Substitutions in a minibinder against NEP1

The binder covered a surface of ribosomal RNA small subunit methyltransferase NEP1 where strands, loops and a short stretch of helix meet. Leucine and valine side chains formed a nonpolar patch there, bordered by lysines and arginines.

Target sequence: MVTDSKERVPKKEGAVPDASLVPTQPTPLSSKDKSTKRLIVVLSQACLETRRLSTSSGEKYALLNCDDHQGLLKKMGRDIAEARPDITHQCLLTLLDSPINKAGKLQVYIQTARGVLIEVNPTVRIPRTFKRFSGLMVQLLLKLSIRSVNSQERLLKVIKNPITDHLPTKCRKITLSFDAPVRRVQDYIETLDDDESVCVFVGAMARGKDNFADEFVDEKIGVSEYPLSASVACSKFCHGAEDAWGIQ

Starting binder, a helical design of 94 residues: SSEAETEDIALQYLPILASKNNKQRKAQLKELSKKYSGGQFKSMVRIMRNQAKEALEENGDDNIADLFEFFIKYSQKNLGDDTKDYEVLRKFYQ

Computed backbone of the complex, before any changes:
Amino acid sequence: MVTDSKERVPKKEGAVPDASLVPTQPTPLSSKDKSTKRLIVVLSQACLETRRLSTSSGEKYALLNCDDHQGLLKKMGRDIAEARPDITHQCLLTLLDSPINKAGKLQVYIQTARGVLIEVNPTVRIPRTFKRFSGLMVQLLLKLSIRSVNSQERLLKVIKNPITDHLPTKCRKITLSFDAPVRRVQDYIETLDDDESVCVFVGAMARGKDNFADEFVDEKIGVSEYPLSASVACSKFCHGAEDAWGIQ
Amino acid sequence: SSEAETEDIALQYLPILASKNNKQRKAQLKELSKKYSGGQFKSMVRIMRNQAKEALEENGDDNIADLFEFFIKYSQKNLGDDTKDYEVLRKFYQ
């Protein structure tokens, strides 16, 4: 085998499409593994709520959102700006497509505003369109897990609180906050002990206080002097960890 | 039950599933019982138990089995229900 772009002559191999020539993704870390160093991201205060609606073909469940349900949100006395499940969607797409996730060093959890805790399998393929994502979330919230069609592996699963029961033993816990002192993420990650993981709580909401994880966290940090969307903040943190841990 | 009541049940059951233990589940049901009439509350518990049963039959794991067992016992003690749902639980553990 030769490397793809370097025109190396294979010593024993004939064809380039040999499975040994295609990089494989390492096995993702399990929440049962309590000791291996990793990044954990908890998407906090996520707006993932279902509502049963009457349609021309009967009753069906929909994911409550500010584009489709403004009138309903007003009747409920809810702030329309709160109904942003698209923020969680964008964060999941960003996190799951990151090099650190492909390297098997990322674990993602979602804690909804209602307190529901969801474990995200690193191998799940989140739909790229919001409408399909919404359908997947409705299915999850009604059926409590989503299985792979091929492997029966649970790709999304409602699990028991608290989040700290699912974290590795040596784990620094922080909140990302615009109001906290800005740190260069790579430099921050390099302050961890060699066997220390980091769990980052990120507000998956359009607006709100940064206190959603105060009972768990050791400190709060900012990642930019500019206000960032949750998905961009997730991306910056992932990039910093990737640089610190030599993940390309 | 009303449409609004049915939708509240679907939203309330997930936090109960995610609770750490049965003490928290009982506390959550106690708070819920303050918001509804006794008849409405009993109906809500029965619907949640059935949802847990269906989830166990379709995508069951130990967490769902624990939730279903909680609702079976809660229903027997607090609602006077005679339920055959224990057969579903037994089949899961066989």

Nothing was tested at the bench, so all structures and effects on binding are computed predictions. Each candidate was built on the baseline, meaning the best design up to that point, and all substitutions were in the binder.

1. Against the baseline, A18N/E58Y/N63Q was predicted to give a poorer binder. A18 in helix 1 had made backbone hydrogen bonds with target N161, E58 in helix 3 had formed a salt bridge with target K143, and N63 in helix 4 had rested against target K160. The candidate could not be placed reliably. Losing the salt bridge may have hurt, but the three effects could not be separated.

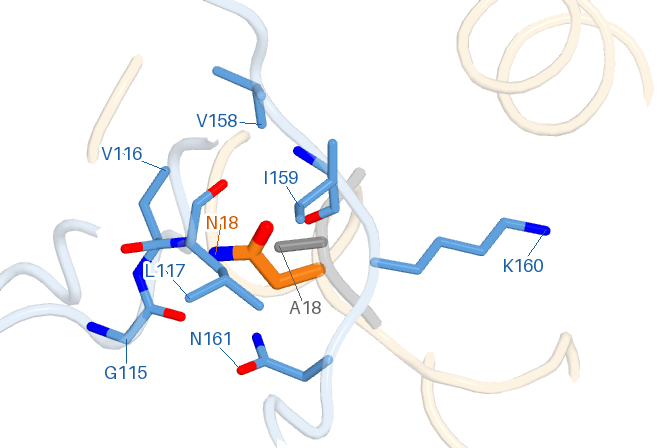
A18N laid onto the earlier pose near target V116, K160 and N161, with the old side chain gray, the new one orange and target residues blue. These views use one predicted model apiece and draw its polar contacts as dashes; the description keeps to bonds found in a majority of the models.

2. P15D left the binder weaker in the prediction. The proline, in helix 1, had packed against target V116, and no dependable arrangement emerged with aspartate. A charged group was probably a poor replacement for a nonpolar ring beside valine.

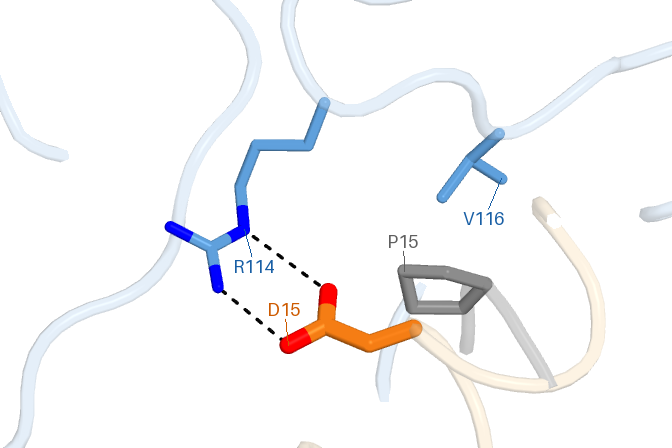
P15D with target R114 and V116.

3. The S19D variant was expected to bind far more tightly than the baseline. At the end of helix 1, serine had only grazed target K160. Aspartate lay against that lysine and hydrogen-bonded to target N161 and the backbone of target L117, plausibly anchoring the helix end. The binder also shifted: its A4, E7 and D8 gained contacts around target R52 and Y61, while its Y13, L14 and L17 gave up some packing on target L141 or L144. The gain may have owed something to this repositioning. S19D was carried forward.

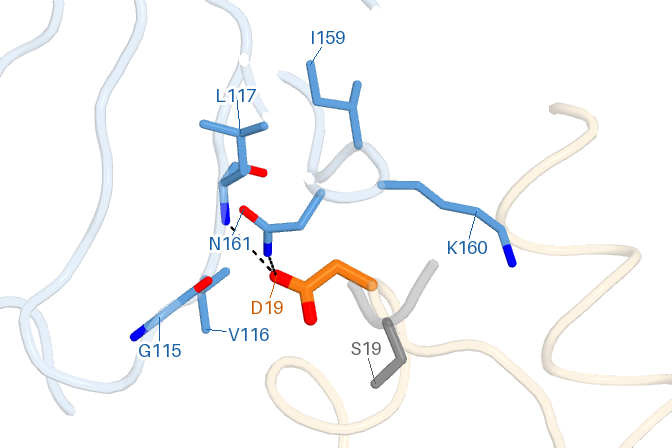
S19D beside target L117, K160 and N161.

4. Compared with the new baseline, E58S was predicted to make a much poorer binder. Glutamate had packed and paired with target K143, while its backbone hydrogen-bonded to target R147. Short, neutral serine could not supply that salt bridge, a likely cause of the loss, although the candidate's placement was uncertain.

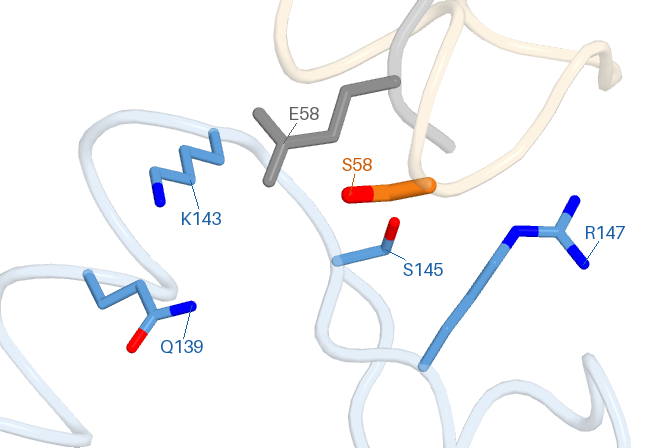
E58S near target K143 and R147.

5. A4K/E54Y/D61E left the binder much weaker as modelled, with no well-defined complex. A4 had touched target R52, E54 had formed a salt bridge with target K143, and D61 had only brushed target R154 and K157. Placing lysine beside arginine and removing an acid both seemed unfavorable on this basic surface, but neither change was isolated.

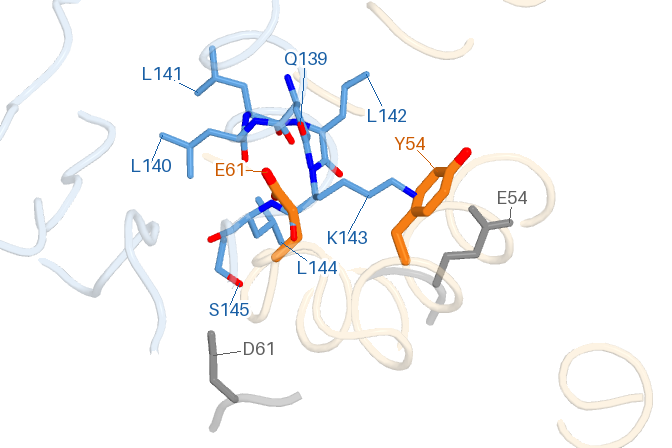
E54Y and D61E laid onto the earlier pose, with target L142, K143 and L144.

6. The A55S variant was expected to bind more tightly than the baseline. Alanine in helix 3 had packed against target K143. Serine kept that contact and added a hydrogen bond to the lysine's backbone, with little extra bulk. This apparently outweighed losing the bond from binder D19 to target L117 and the salt bridge from binder E54 to target K143. A55S joined S19D in the baseline.

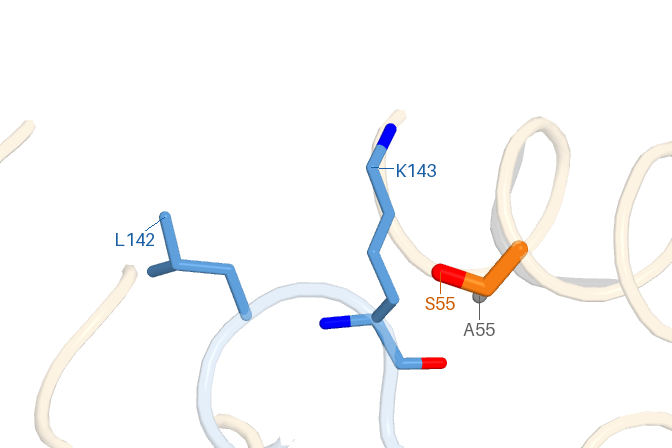
A55S beside target L142 and K143.

7. Against that baseline, N59Q was predicted to give a far poorer binder. This loop asparagine had packed against target S145 and hydrogen-bonded to its backbone, while its own backbone bonded to target R154. No trustworthy pose was found with glutamine. Since both carry an amide, the extra methylene may have spoiled a close fit.

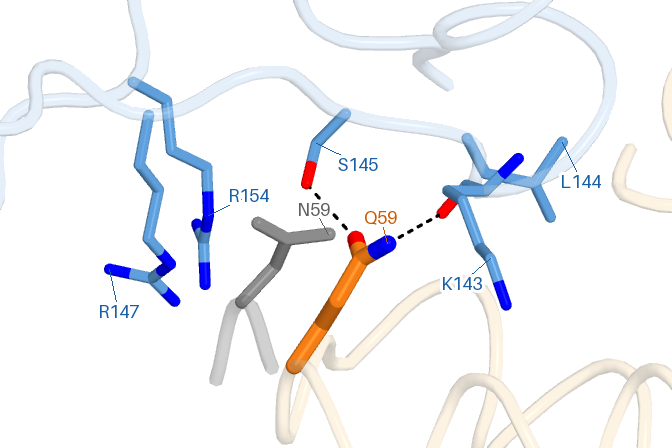
N59Q with target S145, R147 and R154.

8. Q12E left the computed binding much weaker. Glutamine in helix 1 had lain along target R51 and hydrogen-bonded to it. Glutamate might seem a natural partner for arginine, but the candidate could not be positioned with confidence, and the earlier contacts did not explain the result.

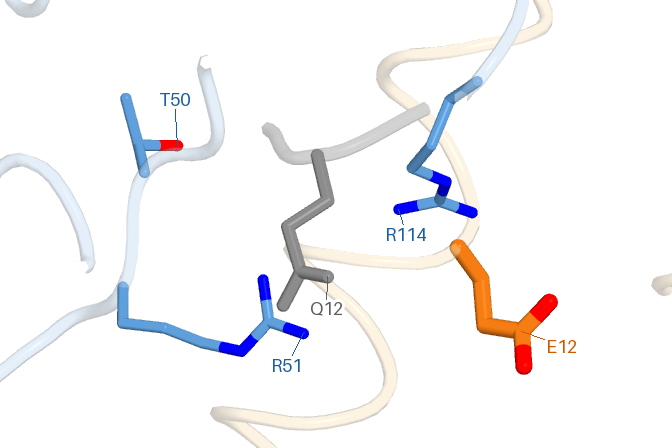
Q12E laid onto the earlier pose near target T50, R51 and R114.

9. The D19S/K26E/G60K variant was expected to bind far less tightly than the baseline. D19 had hydrogen-bonded to target N161, K26 in helix 2 had lacked a lasting target contact, and the backbone of loop residue G60 had bonded to target R154. The new contacts were unresolved, and this candidate alone could not show which substitution mattered.

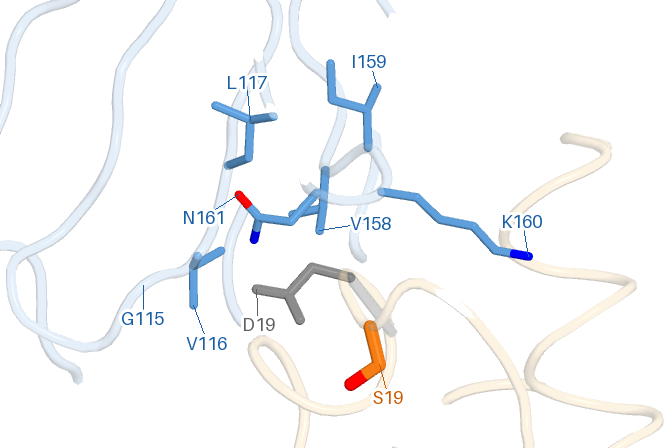
D19S laid onto the earlier pose beside target L117, I159 and N161.

10. Against the baseline, G60K alone was predicted to make a far poorer binder. Glycine's backbone bond to target R154 disappeared, and lysine found no stable partner. Binder L14 and A18 also lost their packing against target L144, and the bonds to target N161 rearranged. The loop may have needed glycine's flexibility, or the basic surface may have repelled the added charge. This substitution could have accounted for the previous candidate's decline.

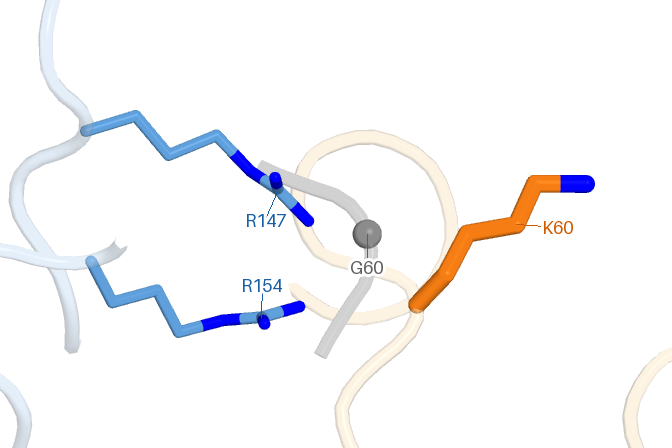
G60K near target R147 and R154.

11. Q12I/L14W/I16R left the binder weaker in the prediction. Isoleucine at 12 packed against target T50, R51 and Y61 but lost glutamine's hydrogen bond. Tryptophan at 14 kept leucine's contact with target L144 and bonded to the backbone of target L141 and L142. Arginine at 16 still lay against target R114, now bringing like charges together. Contacts of binder E7 and D8 also rearranged. Repulsion or the lost bond may have outweighed the added packing.

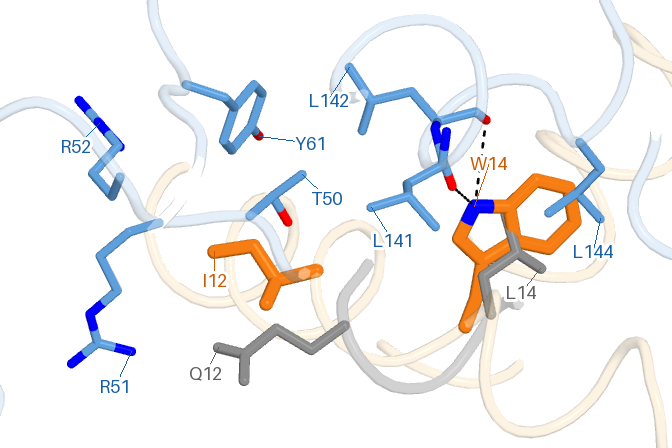
Q12I and L14W with target R51, Y61, L142 and L144.

12. The D8E variant was expected to bind less tightly than the baseline. Like aspartate, glutamate in helix 1 packed against target R52 and hydrogen-bonded to its backbone. It also reached target Y61, and binder Q12 and D61 gained contacts. These changes offered no clear reason for the decline.

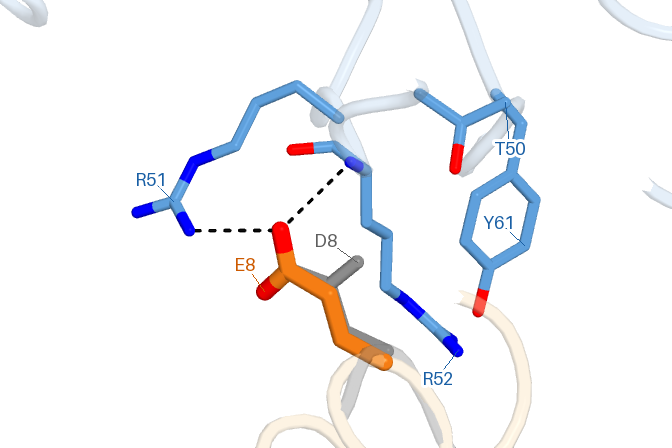
D8E beside target R52 and Y61.

13. Relative to the baseline, L14A was predicted to give a much poorer binder. Leucine had packed against target L144, whereas alanine made no persistent contact, and binder E7 lost its hydrogen bond to target Y61. Position 14 probably needed enough nonpolar length to reach the patch.

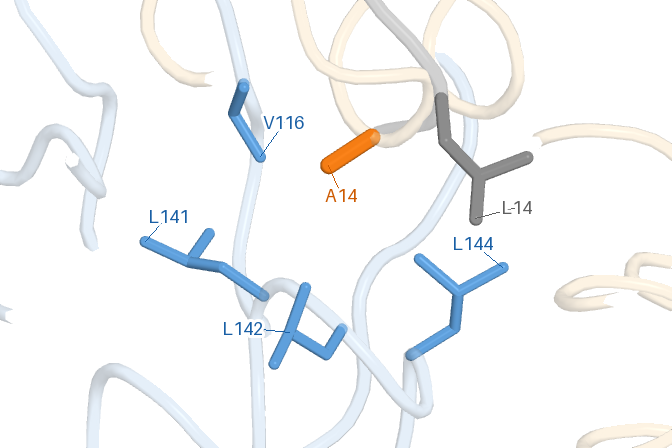
L14A with target L141, L142 and L144.

14. D19S/K20M/Y93R left the binder stronger as modelled. Aspartate at 19 had bonded to target N161. Serine kept the backbone pairing there, touched target V116 and hydrogen-bonded to the backbones of target L117 and I159. Loop residue 20 only skimmed target K160 before and after, though methionine removed a positive charge near it. Residue 93 in helix 5 had no regular target contact in either form. Binder Y13 gained a hydrogen bond to target R114, and binder N59 gained packing against target R147. No single substitution could be credited, and all three were carried forward.

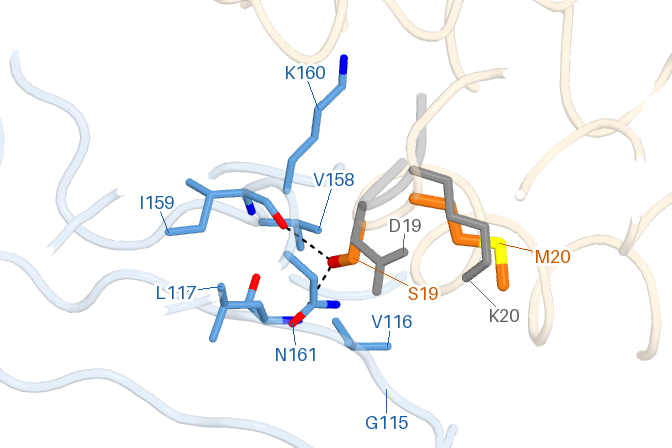
D19S and K20M near target V116, L117, I159, K160 and N161.

15. The S19W variant was expected to bind less tightly than the baseline. Tryptophan packed against target G115, V116 and N161 and bonded to the G115 backbone. However, serine's bonds to target L117 and I159 were lost, as was the bond from binder Y13 to target R114. A small polar residue seemed better suited to these backbone groups.

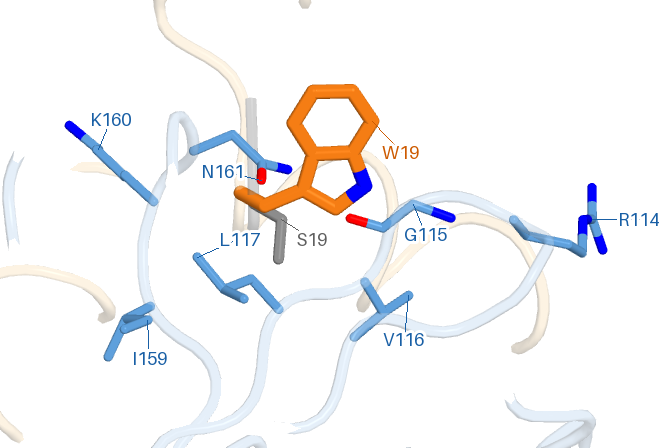
S19W beside target G115, V116 and N161.

The best design was candidate 14, predicted to bind far better than the start, with a confidently modelled interface. It carried K20M/A55S/Y93R, position 19 having returned to serine.

Final sequence: SSEAETEDIALQYLPILASMNNKQRKAQLKELSKKYSGGQFKSMVRIMRNQAKESLEENGDDNIADLFEFFIKYSQKNLGDDTKDYEVLRKFRQ

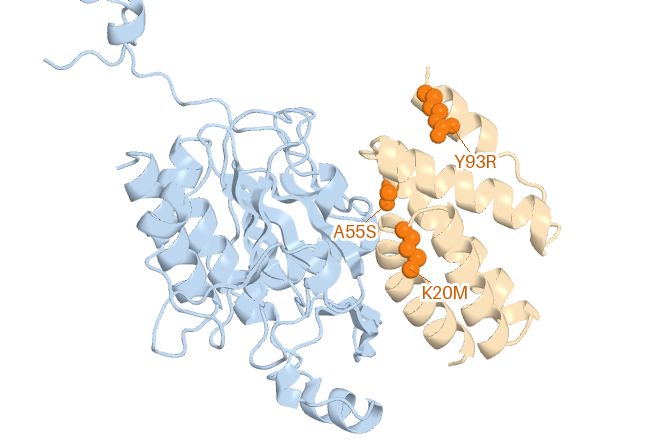
The final complex, with the target pale blue, the binder pale orange and side chains that differ from the start as orange spheres.

The predictions favored a binder whose first helix covered the nonpolar patch, with leucine at 14 against target L144 and proline at 15 against target V116 and L141. Polar residues flanked these: aspartate at 8 by target R52, glutamine at 12 by target R51, and a small hydrogen-bonding residue at 19 by target N161. Aspartate and serine each served at 19 in different backgrounds.

On helix 3 and the following loop, they favored serine at 55 for the backbone of target K143, glutamate at 58 for its charge, and asparagine and glycine at 59 and 60 for bonds to target S145 and R154. They disfavored shortening residue 14, placing acids at 12 or 15, adding bulk at 19, and lengthening 8 or 59 by even one methylene. Every candidate that added positive charge beside a target arginine also fared worse, although only G60K tested this alone.